# Mutating a nanobody against a Rhizobium DUF982 protein

Our target is a DUF982 domain-containing protein from Rhizobium: MKRQWWNDPVNVETCIFGRYVIVNSTESAAQYMFEEWRGDRSATAFQAVMQALFDAHDGKLPIDDARAAFMTAVENAGLRFAADKI

Our starting nanobody, numbered sequentially along its chain, is: DVQLVESGGGLVQPGGSLRLSCAASGRTFDIYPMGWFRQAPGKEREFVVAINPLNKTQDAVSLEGRFTISRDNAKNTVYLQINSLRPEDTAVYYCASPSDPLETRLSDESRYDYWGQGTLVTVSS

This is the structural model for those sequences.
């Protein structure tokens, strides 16, 4: 299945202070949640964003809504976005 | 290299129970779905049960809940508990995993990229 690219990539803080990665697709957002998220994976916030990513992958949710859910989860976890350049 | 190795098969009596194991190596599997399939002699391989990275499970309705999947991420191992065994459960059981952690069509064997060699379960009749 073809990757779901985002029109507006986001540059997101990793679990390593001062290090940022570009998240530019539903698939890379899922990878970020599995690799950089330090909270409990049973937590409602983690489950909600992962469900949005699954739904977008399945075509049940618009890609932009999955991106918005991802950004909300990152902000609520206290992680930062870098300046919005691609 | 990703490798999946099933174990725990054998000869059992009708009404018995058996637990199969699937040991995974070559990567951490806690972020990937895992599934169990089976192939009886002369039949097509069929879906049994799967578990996703959020520990949500999907099972074949025809198996009436007799098959339960679980995961031990510390051991990188997935289990299949088979209860109330019947002669028609005689088959080679395979564990499998997609390469896509977001794969949701877990009953579709074409979505699975890594397969074990299988373990034989025989239920006497």
């Amino acid at each position: 299945m073809k990757r779901q690219w985002w029109n507006d990539p986001v540059n997101v803080e990793t679990c390593i202070f001062g290090r940022y990665v570009i998240v530019n697709s539903t698939e890379s957002a899922a990878q970020y949640m599995f690799e950089e998220w330090r909270g409990d994976r049973s937590a409602t916030a983690f489950q909600a964003v992962m469900q949005a990513l699954f739904d977008a992958h399945d075509g049940k949710l618009p890609i932009d809504d999955a991106r918005a859910a991802f950004m909300t989860a990152v902000e609520n976890a206290g992680l930062r976005f870098a300046a919005d350049k691609i | 290299d990703v490798q999946l190795v099933e174990s725990g098969g054998g000869l059992v009596q009708p009404g018995g129970s058996l637990r199969l194991s699937c040991a995974a190596s070559g990567r951490t599997f806690d972020i990937y779905p895992m599934g169990w399939f089976r192939q009886a002699p002369g039949k097509e391989r069929e879906f049994v049960v799967a578990i996703n990275p959020l520990n949500k499970t999907q099972d074949a309705v025809s198996l009436e809940g007799r098959f339960t999947i679980s995961r031990d991420n510390a051991k990188n191992t997935v289990y299949l508990q088979i209860n109330s065994l019947r002669p028609e459960d005689t088959a080679v059981y395979y564990c499998a995993s997609p390469s896509d952690p977001l794969e949701t069509r877990l009953s579709d064997e074409s979505r699975y990229d890594y397969w074990g060699q299988g373990t034989l379960v025989t239920v006497s009749s």

The structures and binding effects we discuss are all computed, and would take experiments to confirm.

## Leucine in place of Asp100

We begin in the binder's CDR3 loop, with leucine in place of Asp100. The starting nanobody has no reliable placement on the target, so we have no contacts to consult. The mutation is predicted to compromise affinity. This design cannot be placed either, which leaves the loss unexplained, and we keep aspartate.

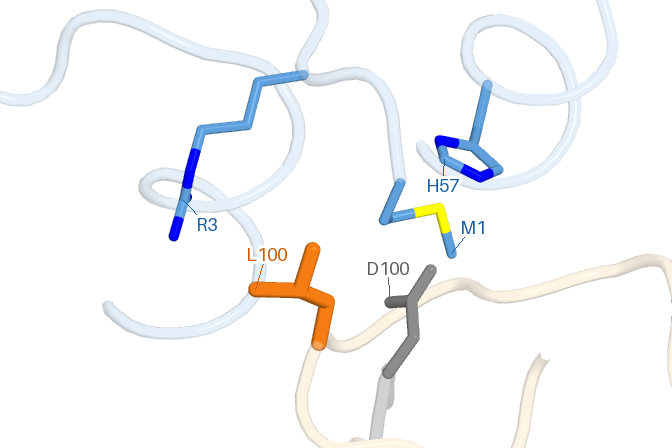
Leucine (orange) in place of Asp100 (gray), with target residues Met1, Arg3 and His57 in blue. Throughout, dashed lines are the polar contacts of just the one model drawn; only those that persist from model to model count as bonds in the text.

## Methionine in place of Ile31

Now take CDR1, with methionine in place of Ile31, whose contacts are likewise unknown. Following this mutation, we expect the target to be bound better. A credible complex appears, with Met31 against the target's Gln31 and Phe34, perhaps because a longer, flexible side chain can reach them. This becomes the parent sequence, the one we build on.

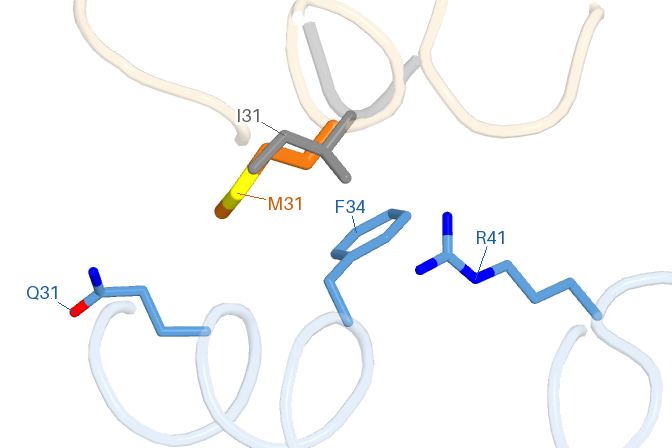
Methionine in place of Ile31, with the target's Gln31, Phe34 and Arg41.

## Arginine in place of Met31, phenylalanine in place of Leu102

Here we put arginine in place of Met31 and phenylalanine in place of Leu102. The methionine touches target Gln31 and Phe34; the leucine, in CDR3, nestles among target Thr26, Glu27, Ala30, Leu53, Phe54 and His57, its backbone hydrogen-bonded to that histidine. The change badly hurts predicted binding. No dependable complex remains, and either mutation could be responsible.

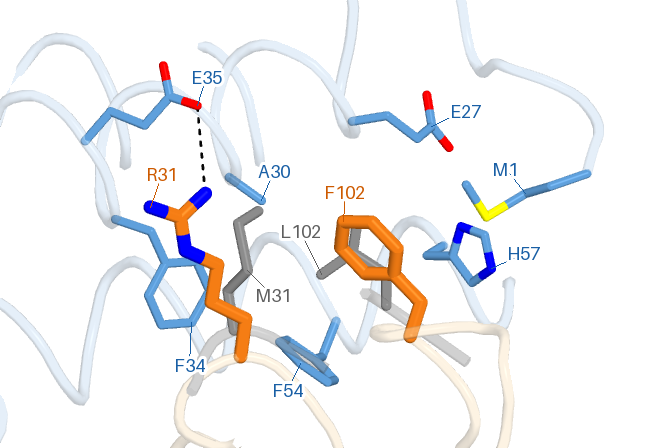
Arginine in place of Met31 and phenylalanine in place of Leu102, with target residues including Phe34, Phe54 and His57.

## Leucine in place of Asp100

With Met31 present, we try leucine in place of Asp100. The aspartate now rests against the target's Met1 and hydrogen-bonds to its His57. Leucine seems to diminish modelled affinity. We can no longer place the binder with confidence, possibly because this parent relies on that hydrogen bond.

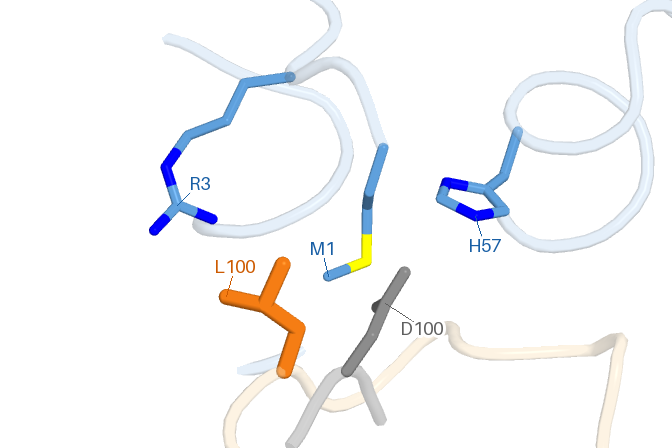
Leucine in place of Asp100, with the target's Met1, Arg3 and His57.

## Tyrosine in place of Asn52

Over in CDR2, we put tyrosine in place of Asn52, which only grazes the target's Phe54. The mutation severely compromises predicted affinity, and the binding geometry becomes uncertain. So slight a contact hardly explains this, though the ring may simply lack room.

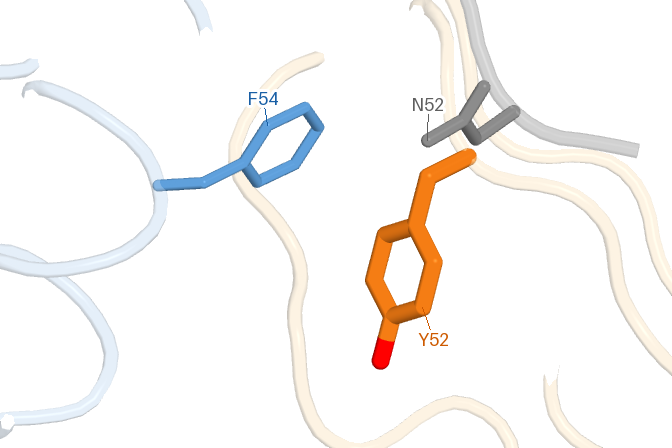
Tyrosine in place of Asn52, with the target's Phe54.

## Proline in place of Leu54

Staying in CDR2, consider proline in place of Leu54, which lies against the target's Phe46, Gln47, Met50 and Phe54. We expect this design to bind far worse than the parent sequence. It finds no convincing position, probably because proline gives up hydrophobic reach and constrains the backbone.

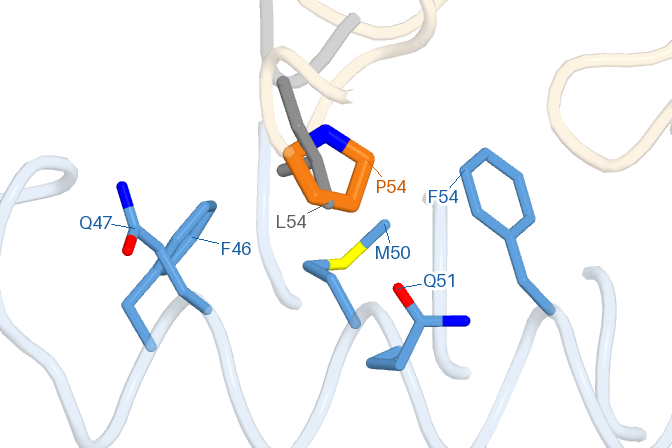
Proline in place of Leu54, with target residues including Phe46, Met50 and Phe54.

## Phenylalanine in place of Met31, aspartate in place of Leu102

This design has phenylalanine in place of Met31, beside target Gln31 and Phe34, and aspartate in place of Leu102, beside target Ala30, Leu53 and Phe54. The change greatly hurts computed binding, leaving no trustworthy contacts. Burying a charge among nonpolar residues is a plausible cause, but we cannot separate the two mutations.

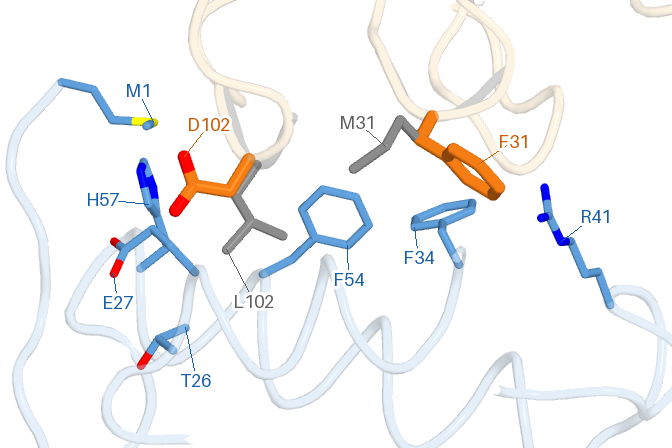
Phenylalanine in place of Met31 and aspartate in place of Leu102, overlaid on the parent's pose, with target residues including Phe34 and Phe54.

## Lysine in place of Asp100

What about reversing a charge, with lysine in place of Asp100, the partner of target Met1 and His57? Lysine seems to diminish predicted affinity sharply. The complex becomes ill-defined, perhaps in part because lysine cannot accept a hydrogen bond as aspartate can.

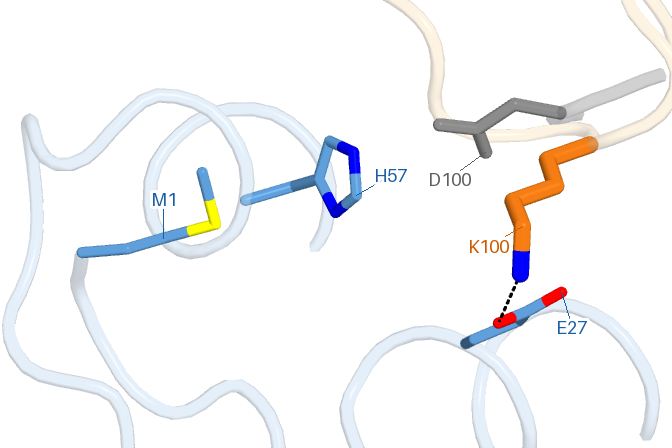
Lysine in place of Asp100, with the target's Met1, Glu27 and His57.

## Serine in place of Asp100, leucine in place of Thr104

Next we pair serine in place of Asp100 with leucine in place of Thr104. In CDR3, the aspartate bonds to target His57, while the threonine touches target Phe54 and hydrogen-bonds to target Asp58. The mutations compromise predicted affinity, and the placement is unreliable. Both hydrogen bonds are at risk, and we cannot say which matters.

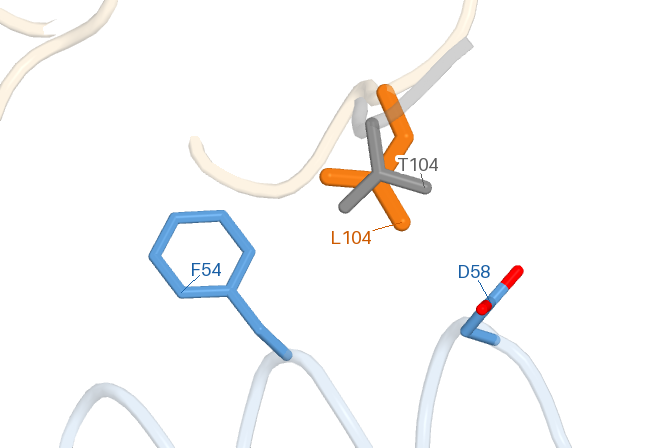
Leucine in place of Thr104, with the target's Phe54 and Asp58.

## Leucine in place of Pro101

Also in CDR3, we put leucine in place of Pro101, which just brushes the target's Met1 and Phe54. Following this mutation, the target is predicted to be bound better than by the parent sequence. Leu101 meets target Ala30 and Phe34, and the binder's Met31 gains contact with target Glu35. Leucine likely covers nonpolar surface that proline misses, and we carry it forward.

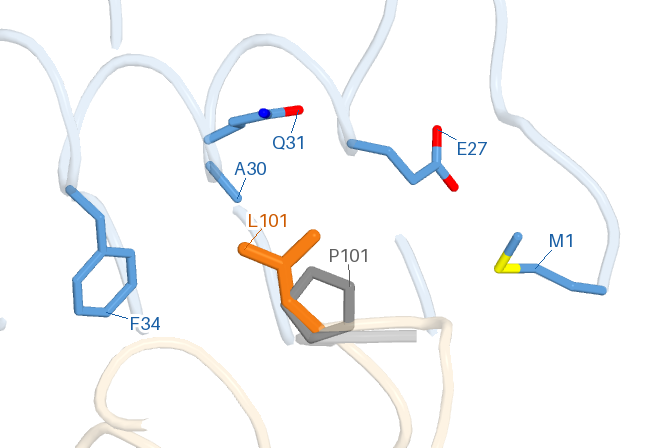
Leucine in place of Pro101, with target residues including Ala30, Gln31 and Phe34.

## Tryptophan in place of Leu102

Now we try tryptophan in place of Leu102, still surrounded by the target's Thr26, Glu27, Ala30, Leu53, Phe54 and His57. The change hurts modelled binding severely. No clear arrangement emerges, and the double ring is probably too large for this site.

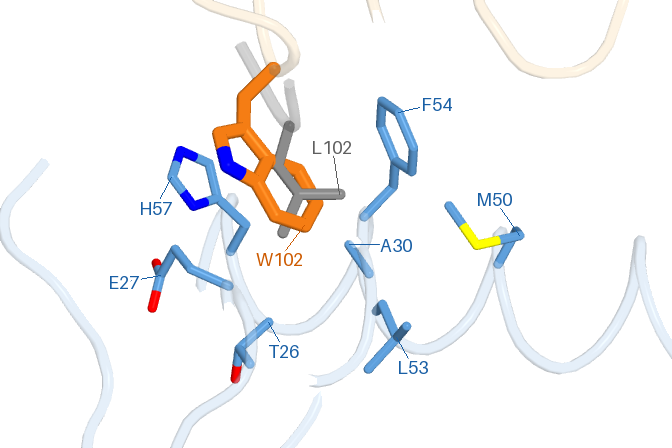
Tryptophan in place of Leu102, with target residues including Thr26, Leu53 and His57.

## Valine in place of Leu102

Suppose we go smaller among those same neighbours, with valine in place of Leu102. Valine seems to diminish computed affinity greatly. The binder's position is again doubtful, suggesting that hydrophobicity is insufficient without leucine's length and shape.

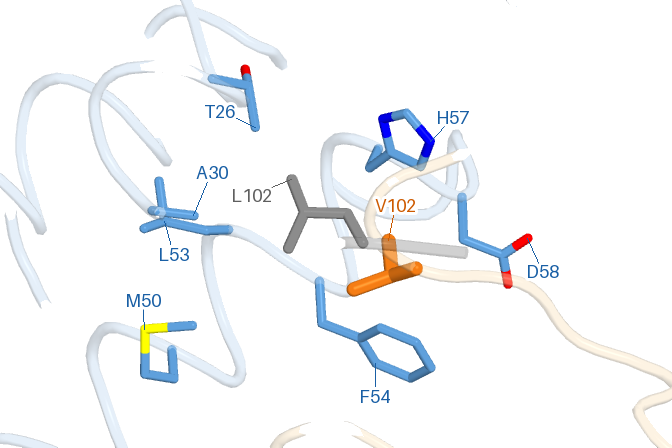
Valine in place of Leu102, with target residues including Ala30, Leu53 and Phe54.

## Serine in place of Leu102

Serine in place of Leu102 brings a small polar group to the same site. This mutation heavily compromises predicted affinity. We have no reliable new contacts, but serine presumably leaves leucine's space unfilled. Leu102 stays.

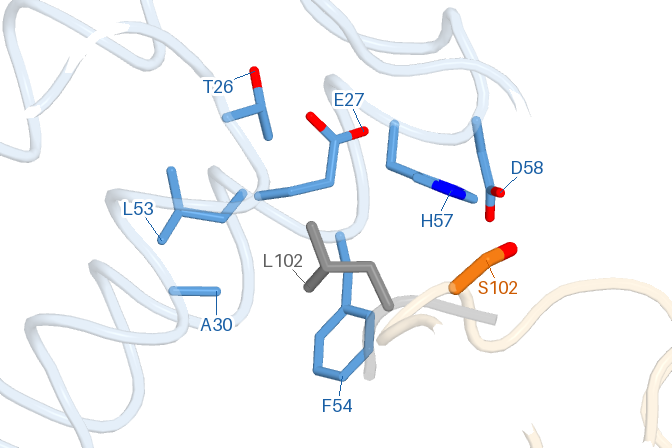
Serine in place of Leu102, overlaid on the parent's pose, with target residues including Ala30, Leu53 and Phe54.

## Asparagine in place of Asp100

Asparagine in place of Asp100 removes the charge from the residue touching target Met1 and bonding to target His57. We expect the target to be bound about as well as by the parent sequence. Asn100 only skims target Met1, Lys2, Glu27 and His57, so the hydrogen bond appears dispensable with Leu101 present. We keep the parent.

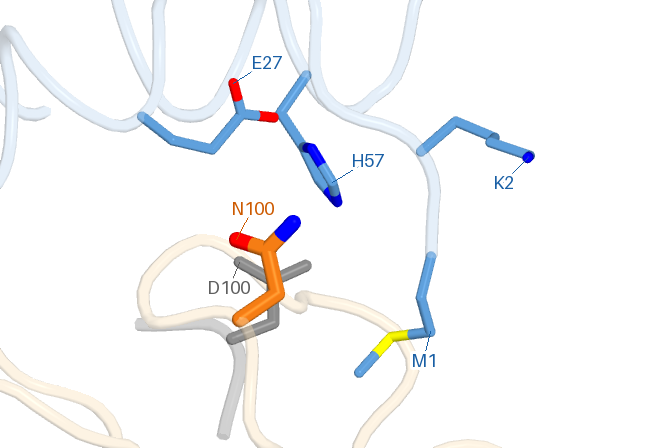
Asparagine in place of Asp100, with the target's Met1, Lys2, Glu27 and His57.

## Arginine in place of Glu103

Further along CDR3, we put arginine in place of Glu103, which has only glancing contact with the target's His57. The change hurts predicted binding badly, and no credible complex results. The contacts don't tell us why, though reversing the charge might disturb the loop.

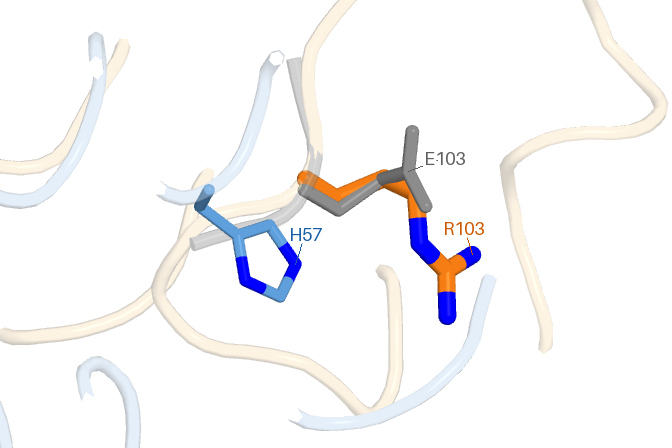
Arginine in place of Glu103, with the target's His57.

## Serine in place of Asp30, asparagine in place of Leu101

Here we have serine in place of Asp30, CDR1's salt-bridge partner for target Arg41, and asparagine in place of Leu101, which covers target Ala30 and Phe34. Together they seem to diminish modelled affinity steeply. The binder cannot be reliably placed; lost charge pairing, lost packing or both may be responsible.

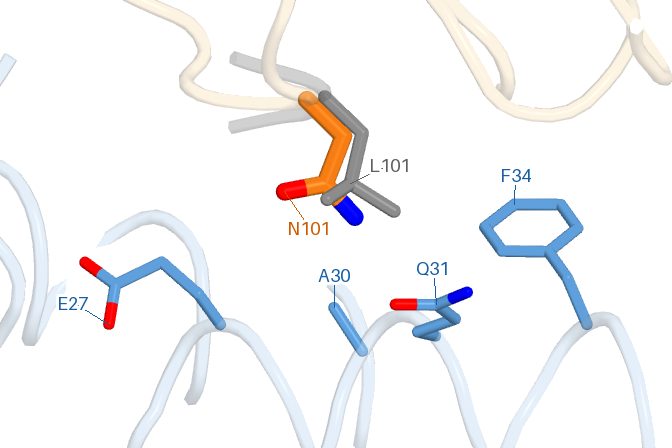
Asparagine in place of Leu101, overlaid on the parent's pose, with the target's Glu27, Ala30, Gln31 and Phe34.

## Leucine in place of Asp100

On the parent carrying Met31 and Leu101, we put leucine in place of Asp100, which touches target Met1 and bonds to target His57. The mutation boosts predicted affinity, and we keep it.

Leu100 lies against the target's Met1, Lys2, Arg3 and Glu27. The binder's Tyr32 gains a hydrogen bond to target Gln31. Leu101 now touches that glutamine too, and its backbone bonds to target Glu27, although Leu102 loses its packing against that glutamate. Notice that this same mutation was unfavorable beside Pro101. Unlike proline, Leu101 has a backbone NH to donate, which may let the loop settle differently.

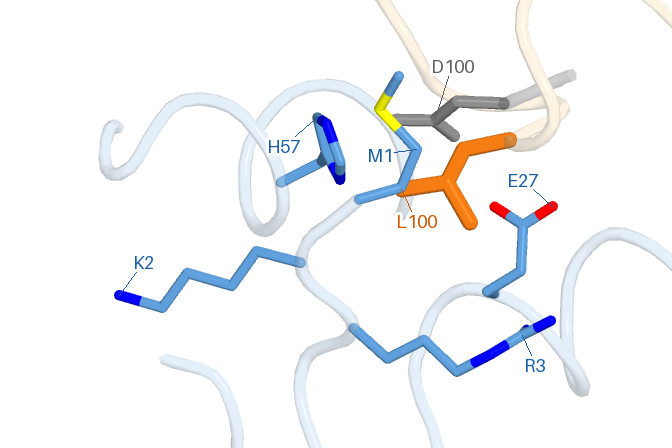
Leucine in place of Asp100, with the target's Met1, Lys2, Arg3, Glu27 and His57.

## Arginine in place of Leu101

Consider arginine in place of Leu101, whose side chain meets the target's Ala30, Gln31 and Phe34. We expect the target to be bound worse than by the parent sequence. Arg101 keeps the backbone bond and adds a salt bridge to target Glu27, but leaves Phe34. The binder's Tyr32 also loses its bond to target Gln31, and Leu100 its contact with target Arg3. Those losses apparently outweigh the new charge pair.

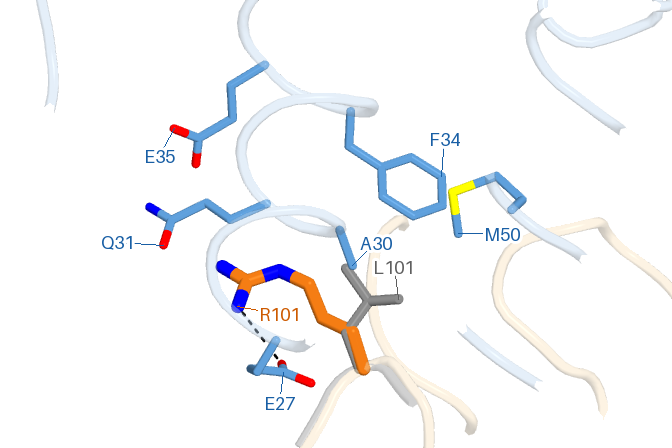
Arginine in place of Leu101, with target residues including Glu27, Gln31 and Phe34.

## Glutamate in place of Asp30, serine in place of Thr104

Now we combine glutamate in place of Asp30, which pairs with target Arg41, and serine in place of Thr104, which touches target Phe54 and bonds to target Asp58. The change helps predicted binding, and both mutations stay. The salt bridge and hydrogen bond persist while threonine's packing disappears, so the contacts don't explain the gain, and neither mutation can take sole credit.

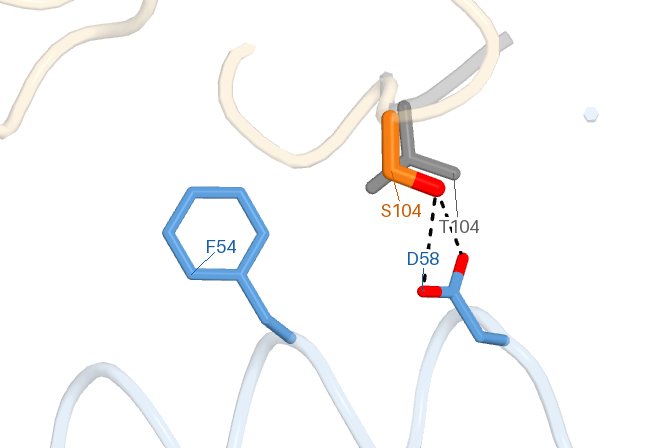
Serine in place of Thr104, with the target's Phe54 and Asp58.

## What this target wants from a binder

Our best design carries Glu30, Met31, Leu100, Leu101 and Ser104. It is predicted to bind far better than the start, with moderate confidence in the interface.

Its sequence is: DVQLVESGGGLVQPGGSLRLSCAASGRTFEMYPMGWFRQAPGKEREFVVAINPLNKTQDAVSLEGRFTISRDNAKNTVYLQINSLRPEDTAVYYCASPSLLLESRLSDESRYDYWGQGTLVTVSS

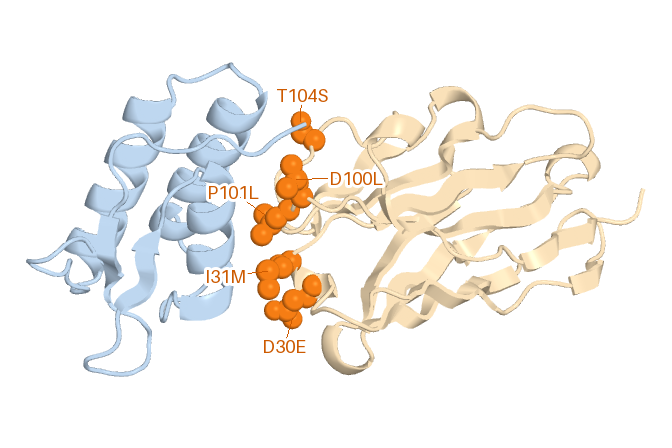
The whole final complex, with the target pale blue, the binder pale orange and the mutated side chains as orange spheres.

The predictions favor three consecutive leucines in CDR3. Leu100 covers the target's N-terminus, but helps only once Leu101 is there. Leu101 lies on target Ala30, Gln31 and Phe34, and Leu102 fits among target Thr26, Ala30, Leu53, Phe54 and His57; both bond through their backbones to target Glu27. Other nonpolar residues extend the patch, with Met31 and Pro53 on target Phe34, and Leu54 on target Met50 and Phe54.

Around this core, the predictions favor an acid at binder position 30 for target Arg41, Tyr32 for target Gln31, and a small hydroxyl side chain at 104 for target Asp58. In the binder, they advise against resizing Leu102 or making it polar, proline at 54 or 101, arginine at 101 or 103, lysine at 100 and tyrosine at 52. And they suggest that a rejected mutation deserves another look once its neighbour has changed.